# Mutating a nanobody against Enhancer of rudimentary homolog

The target is Enhancer of rudimentary homolog from Cyanidiaceae.

Target sequence: MTHTVLLLQTGASKNTRTYFDYESTPEMVEGVCRLYEQGVRLAQPGQTHIEYDVADLYRFVDQLPDCGVLTYDTEARMYRPHNKQWLKEQCYRHLKAKAK

Starting nanobody, numbered sequentially along the chain: QVQLQESGGGLVQAGGSLRLSCVASGRSVSKLQTVWFRQAPGKERKFVAAIILIFIAYAESVKGRFTISRDNAKNTVHLQMNSLKPEDTAVYYCHSEDLKTGAQYWGKGTQVTVSS

Modelled complex:
């Protein structure tokens, strides 16, 4: 599988940067969904189920001051960078697949 | 092994300010959800404020007076408490949950006493 690194900046300062790594890109997208759900649950006390669509995830990703993704290319032995738009597309594909 | 240490409590007159700190070791605060709770004598532990990534929430009783923030460089979460009232008197606890693993940690607490 493709080792995938999610890079996040959560505030204006570069010292707000962090990362999470995953064993695959699908796992990374699930991780993004879980992070979003945890944050929304914080603002909506008493709810155990969070209903949302891809537009909600896009808004979450756009609210981040910066973000990116690295995917490991085993043939090239290097990580390939991807931008915010690529991440949004992965989120769309993931949520569309679950809607079936 | 993650450990949390609160500091910044003390005695202050009503209307005054205090700044609490929760210093984490063993894990970056950028990978943690952090929540401040407080417990007055004989009462249940109550939610005060929380920070996770870009999300922040406050108990209604402290909105506008308290501000939570995260300083990754010092691996610390702060609670700035302004316009303190006697009813804010409590032991304040820092709680964290690892955003990747779900592991939970508690600090030992710091006493805040607000005199009238």
């Amino acid at each position: 599988m493709t080792h995938t690194v999610l890079l996040l900046q959560t505030g204006a300062s570069k010292n707000t940067r962090t990362y999470f790594d995953y064993e695959s890109t699908p796992e990374m997208v699930e991780g993004v969904c879980r992070l979003y759900e945890q944050g929304v649950r914080l603002a909506q006390p008493g709810q155990t189920h969070i209903e949302y669509d891809v537009a909600d995830l896009y808004r979450f990703v756009d609210q981040l001051p910066d973000c990116g993704v690295l995917t490991y290319d085993t043939e090239a032995r290097m990580y390939r960078p991807h931008n915010k738009q690529w991440l949004k597309e992965q989120c769309y594909r993931h949520l569309k697949a679950k809607a079936k | 092994q993650v450990q949390l240490q609160e500091s910044g409590g003390g005695l202050v007159q009503a209307g005054g300010s205090l700044r609490l700190s929760c210093v984490a070791s063993g894990r970056s605060v950028s990978k943690l959800q952090t929540v401040w709770f407080r417990q007055a004598p004989g009462k249940e532990r109550k939610f005060v404020a929380a920070i996770i990534l870009i999300f922040i929430a406050y108990a209604e009783s402290v909105k506008g007076r308290f501000t939570i923030s995260r300083d990754n460089a010092k691996n610390t979460v702060h609670l700035q408490m302004n316009s303190l009232k006697p009813e804010d008197t409590a032991v304040y606890y820092c709680h964290s949950e690892d955003l990747k693993t779900g592991a939970q940690y508690w600090g030992k607490g710091t006493q805040v006493t607000v005199s009238s």

All structures and outcomes here are computed predictions, untested by experiment.

## Trial 1: F55L

Let's talk about F55L, in the binder's CDR2. It badly hurts predicted binding. F55 rests against G39 and F60, both in target helices, whereas the leucine variant cannot be placed reliably. Glycine has no side chain and leaves room for a broad ring, which leucine probably cannot replace. The starting design remains the incumbent, our best so far.

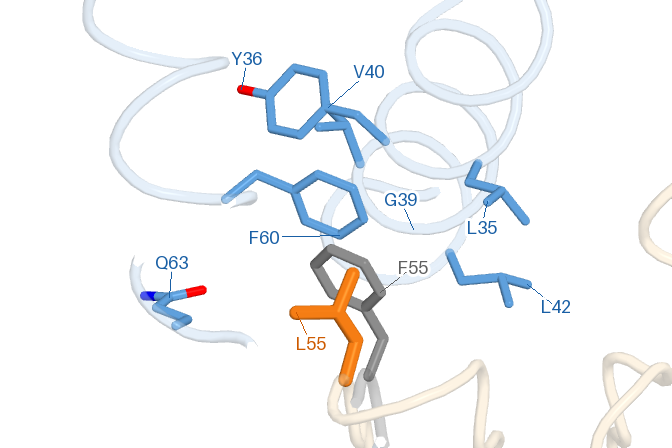
F55L near target G39 and F60, with the old side chain gray, the new one orange and target residues blue. Only one of the repeated predictions is pictured each time, with dashes for its possible hydrogen bonds; a bond that most other predictions lack is treated as absent in the text.

## Trial 2: S30N and E97K

We estimate that S30N with E97K boosts binding. In CDR1, S30 hydrogen-bonds to target T18. N30 instead bonds to the backbone of target N15 and R17 and lies against T16 and T18. In CDR3, E97 only grazes target Q38, and K97 makes no lasting contact. Binder N72 and K100 gain contacts with target T16 and F20, respectively, though N72 loses a backbone hydrogen bond. Neither mutation can be credited alone, and both enter the incumbent.

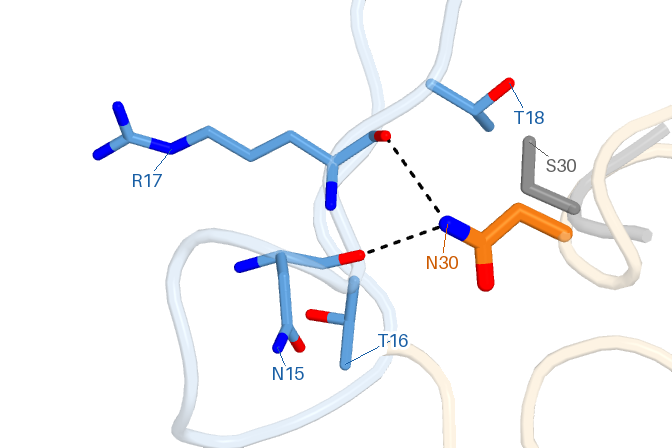
S30N beside target N15, T16, R17 and T18.

## Trial 3: F55W and L99A

The variant with F55W and L99A seems, in prediction, to bind far less strongly than the incumbent. No dependable complex emerges. In the incumbent, F55 meets target Y36, G39 and F60, while L99 in CDR3 covers target F20 and L35. Alanine may leave that hydrophobic patch uncovered, but the trial cannot separate the two mutations. Both are dropped.

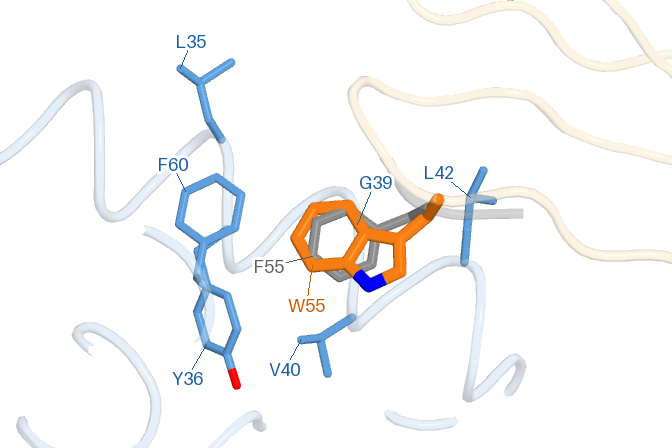
F55W among target Y36, G39 and F60.

## Trial 4: K100N

Upon K100N, the complex is predicted to form less readily. K100 in CDR3 touches target F20, hydrogen-bonds to the backbone of D21 and forms a salt bridge with that residue. The shorter, neutral asparagine merely brushes F20, and binder K31 loses its F20 contact too. Lysine's reach and charge probably suit this target strand, and K100 stays.

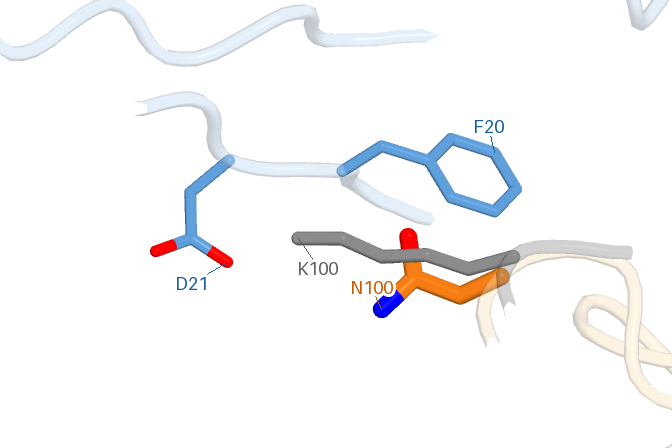
K100N beside target F20 and D21.

## Trial 5: I54V and I56P

Taken together, I54V and I56P are expected to give much looser binding. The variant's position on the target is uncertain. I54 normally contacts target T10, F60 and Q63, while I56 has no stable partner. Valine could underfill the site, or proline could distort CDR2. Neither is kept.

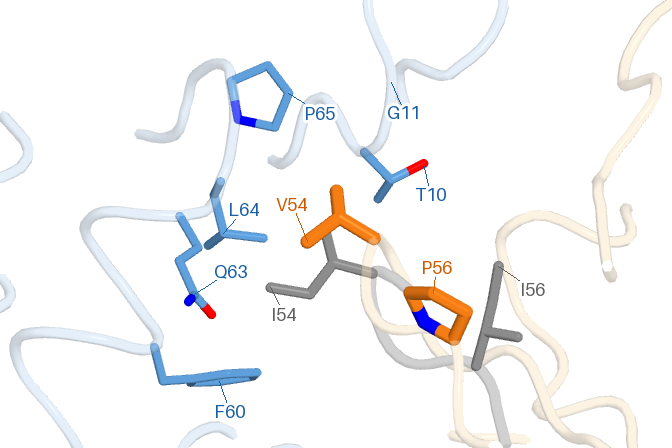
I54V and I56P near target T10, F60 and Q63.

## Trial 6: A50M and F55H

Consider A50M with F55H, a pair that severely hurts predicted binding and yields no trustworthy structure. The small A50 sits against target L42, where methionine may be crowded. Histidine retains a ring at 55, but a smaller, more polar one that may suit target Y36, G39 and F60 poorly. Either could be responsible, and the incumbent stands.

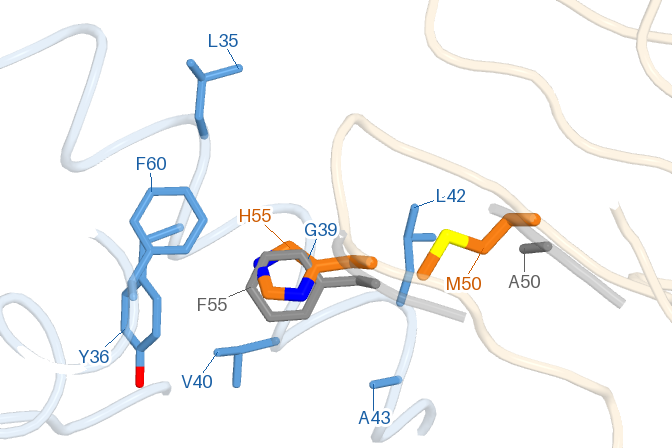
A50M and F55H near target Y36, G39, L42 and F60.

## Trial 7: N30S and L99T

We estimate that N30S with L99T greatly diminishes binding. Again the complex is unresolved. Serine at 30 was tolerated in the starting design, so suspicion falls on threonine, shorter and more polar than the leucine covering target F20 and L35. That remains an inference, and both mutations are discarded.

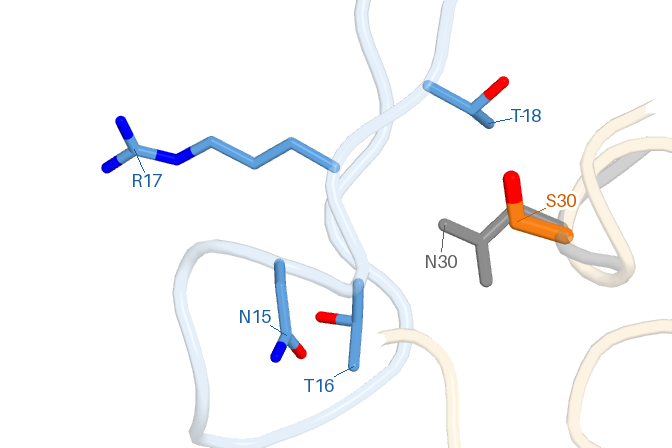
N30S near target N15, R17 and T18, with the variant laid onto the earlier design's pose.

## Trial 8: I52W

The I52W variant appears in modelling to bind far less strongly than the incumbent. Isoleucine and tryptophan at this CDR2 position both touch Q38, G39 and L42 on a target helix, so the contacts do not explain the drop. The rigid double ring may fit awkwardly. The mutation is rejected.

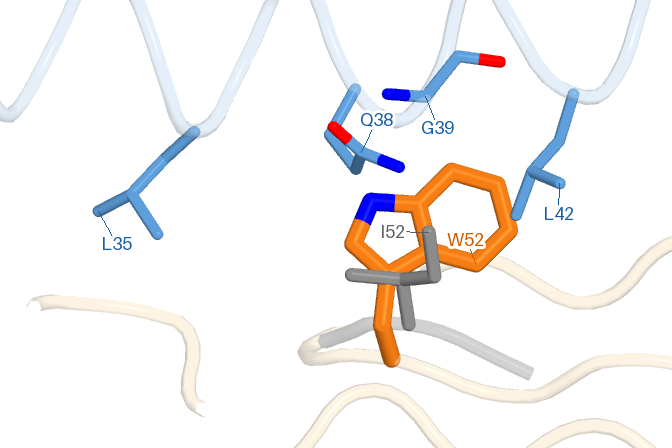
I52W against target Q38, G39 and L42.

## Trial 9: F55W and A57S

With F55W and A57S, the complex is predicted to form more readily. W55 keeps phenylalanine's partners, target Y36, G39 and F60, and offers them a broader ring. S57 retains alanine's contact with target L42 and adds a hydrogen bond to its backbone. Both are carried forward, with their separate contributions unknown. Since tryptophan is accommodated here, L99A becomes the likelier culprit in trial 3.

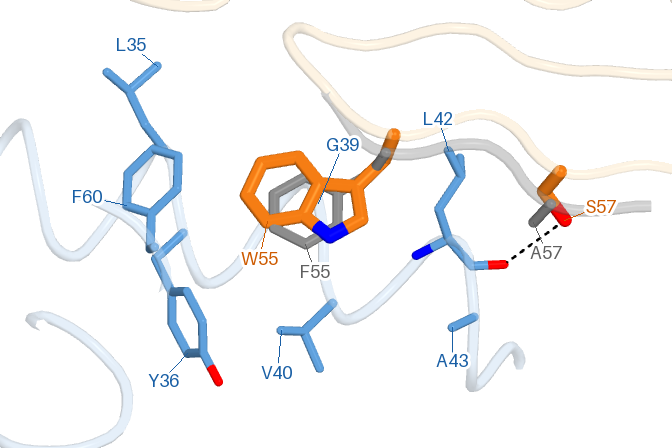
F55W and A57S near target Y36, G39, L42 and F60.

## Trial 10: L99F

Taken alone, the L99F variant is expected to bind much less tightly. Phenylalanine still covers target F20 and L35, and lies against Q38, but the hydrogen bond from the binder's backbone at 99 to Q38 disappears. Despite gains elsewhere, binder I52, S57 and K100 all lose interactions. The larger ring may shift the whole interface, and L99 stays.

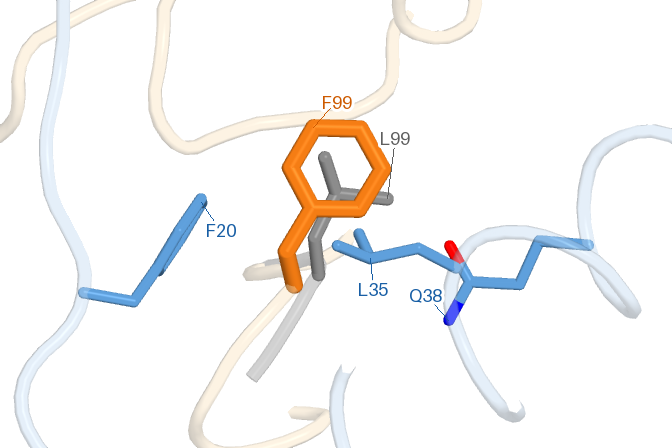
L99F beside target F20, L35 and Q38.

## Trial 11: I52R and I56T

Let's turn to I52R with I56T. The pair sharply hurts predicted binding. R52 hydrogen-bonds to target Q38 but gives up G39 and L42, while T56 only skims target A43. Binder L53 also loses target T10, and L99 its bond to Q38. A new polar bond may be poor payment for lost nonpolar contact, though neither mutation is isolated. The incumbent is unchanged.

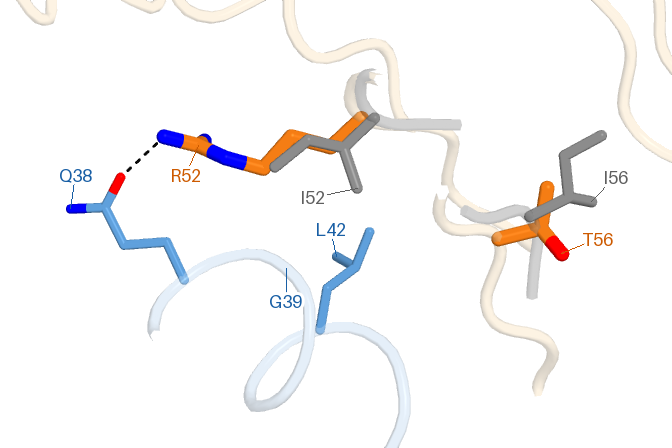
I52R and I56T near target Q38, G39 and L42.

## Trial 12: I56W

We estimate that I56W leaves binding essentially unchanged. Neither side chain holds a contact with the target, which probably explains why so much extra bulk matters so little. The incumbent keeps I56.

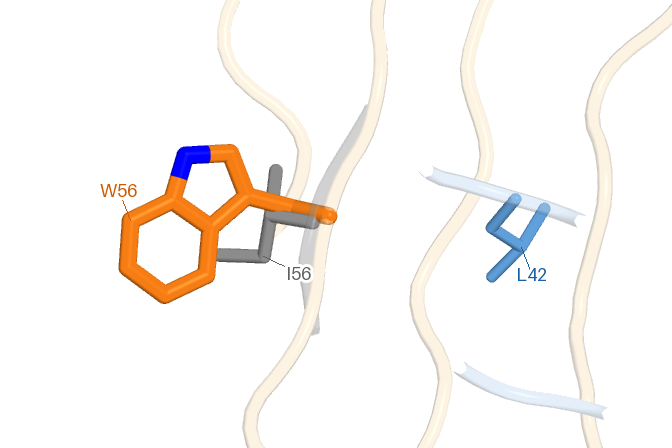
I56W with target L42.

## Trial 13: I52Y and W55S

The variant with I52Y and W55S is modelled as binding far less strongly than the incumbent. Y52 keeps isoleucine's contacts and hydrogen-bonds to the backbone of target L35, but S55 abandons target Y36, G39 and F60. Other contacts rearrange, with binder I54 losing F60 and S57 losing its hydrogen bond. Both removing the ring at 55 and adding one at 52 could be costly. Neither is retained.

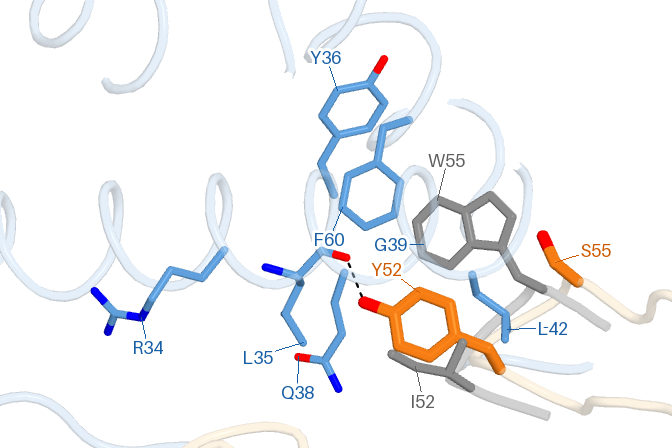
I52Y and W55S near target L35, Y36, Q38, G39 and F60.

## Trial 14: I52M

Upon I52M, the complex is predicted to form more readily. Methionine keeps target Q38 and G39 and trades L42 for L35, although binder L99 loses its backbone bond to Q38. A flexible, unbranched, nonpolar chain may follow this helix better than isoleucine, the rings or charged arginine. I52M joins the incumbent.

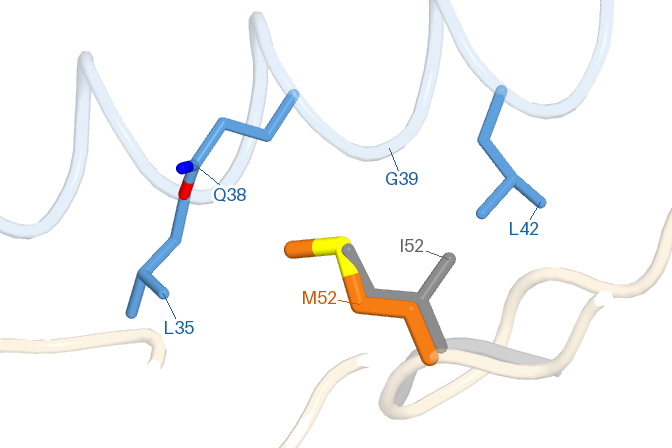
I52M against target L35, Q38, G39 and L42.

## Trial 15: N30T

Taken alone, the N30T variant may well bind about as tightly as the incumbent, by prediction. Threonine gives up asparagine's hydrogen bonds to the backbone of target N15 and R17 and bonds to T18, as serine did. Those backbone bonds therefore look dispensable, a caution against crediting them for trial 2. N30 stays.

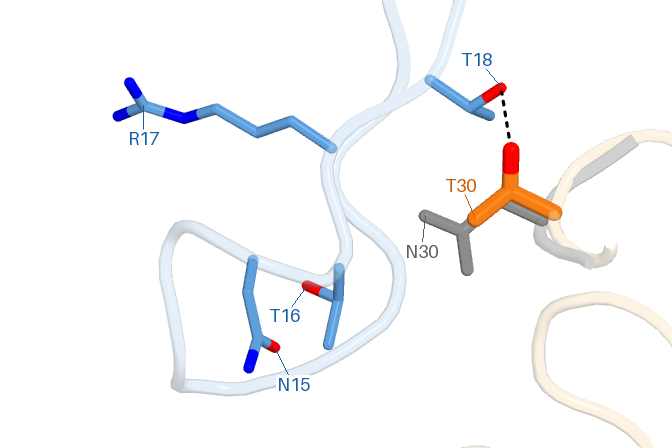
N30T beside target N15, R17 and T18.

## Trial 16: L53Y and K100P

Consider L53Y with K100P, which greatly hurts predicted binding and leaves no credible placement. In the incumbent, L53 in CDR2 nestles against target T10 and L35, while K100 bonds to the backbone of target D21 and touches Y22. Tyrosine may be too bulky, and proline both removes the charge and constrains CDR3. The blame cannot be divided, and neither is kept.

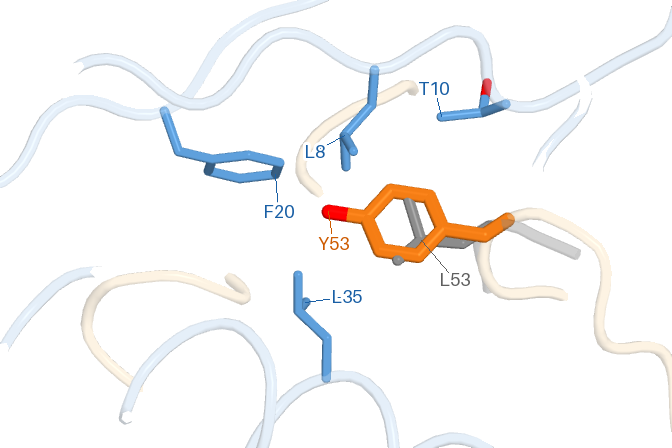
L53Y near target T10 and L35.

## What the predictions favor

The best design is the incumbent from trial 14, carrying S30N, I52M, F55W, A57S and E97K. It is predicted to bind far better than the start, with a confidently modelled interface.

Final sequence: QVQLQESGGGLVQAGGSLRLSCVASGRSVNKLQTVWFRQAPGKERKFVAAIMLIWISYAESVKGRFTISRDNAKNTVHLQMNSLKPEDTAVYYCHSKDLKTGAQYWGKGTQVTVSS

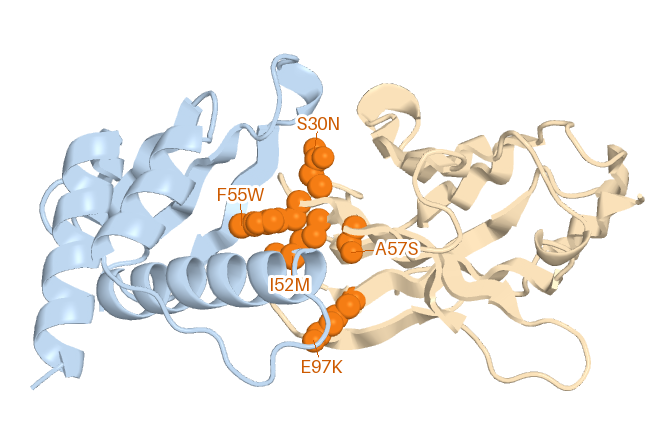
The final complex, with the target pale blue, the binder pale orange and side chains that differ from the start as orange spheres.

The predictions favor a nonpolar CDR2 fitted to the target's helices. Binder position 55 wants phenylalanine or tryptophan over target Y36, G39 and F60, and 52 does best with methionine along target L35, Q38 and G39. Binder L53 and I54 cover the area around target T10, while the small A50 and S57 meet target L42, although these positions were changed only in pairs.

In CDR3, the predictions favor leucine at 99 against target F20 and L35, and lysine at 100 beside target D21. In CDR1, either asparagine or threonine serves at 30, near target T18.

They argue against leucine at 55, tryptophan at 52, phenylalanine at 99 and asparagine at 100. Evidence from paired mutations also discourages small or polar residues at 55 and 99, arginine or tyrosine at 52, and proline at 56 or 100. Extra bulk at 56 brings no predicted gain.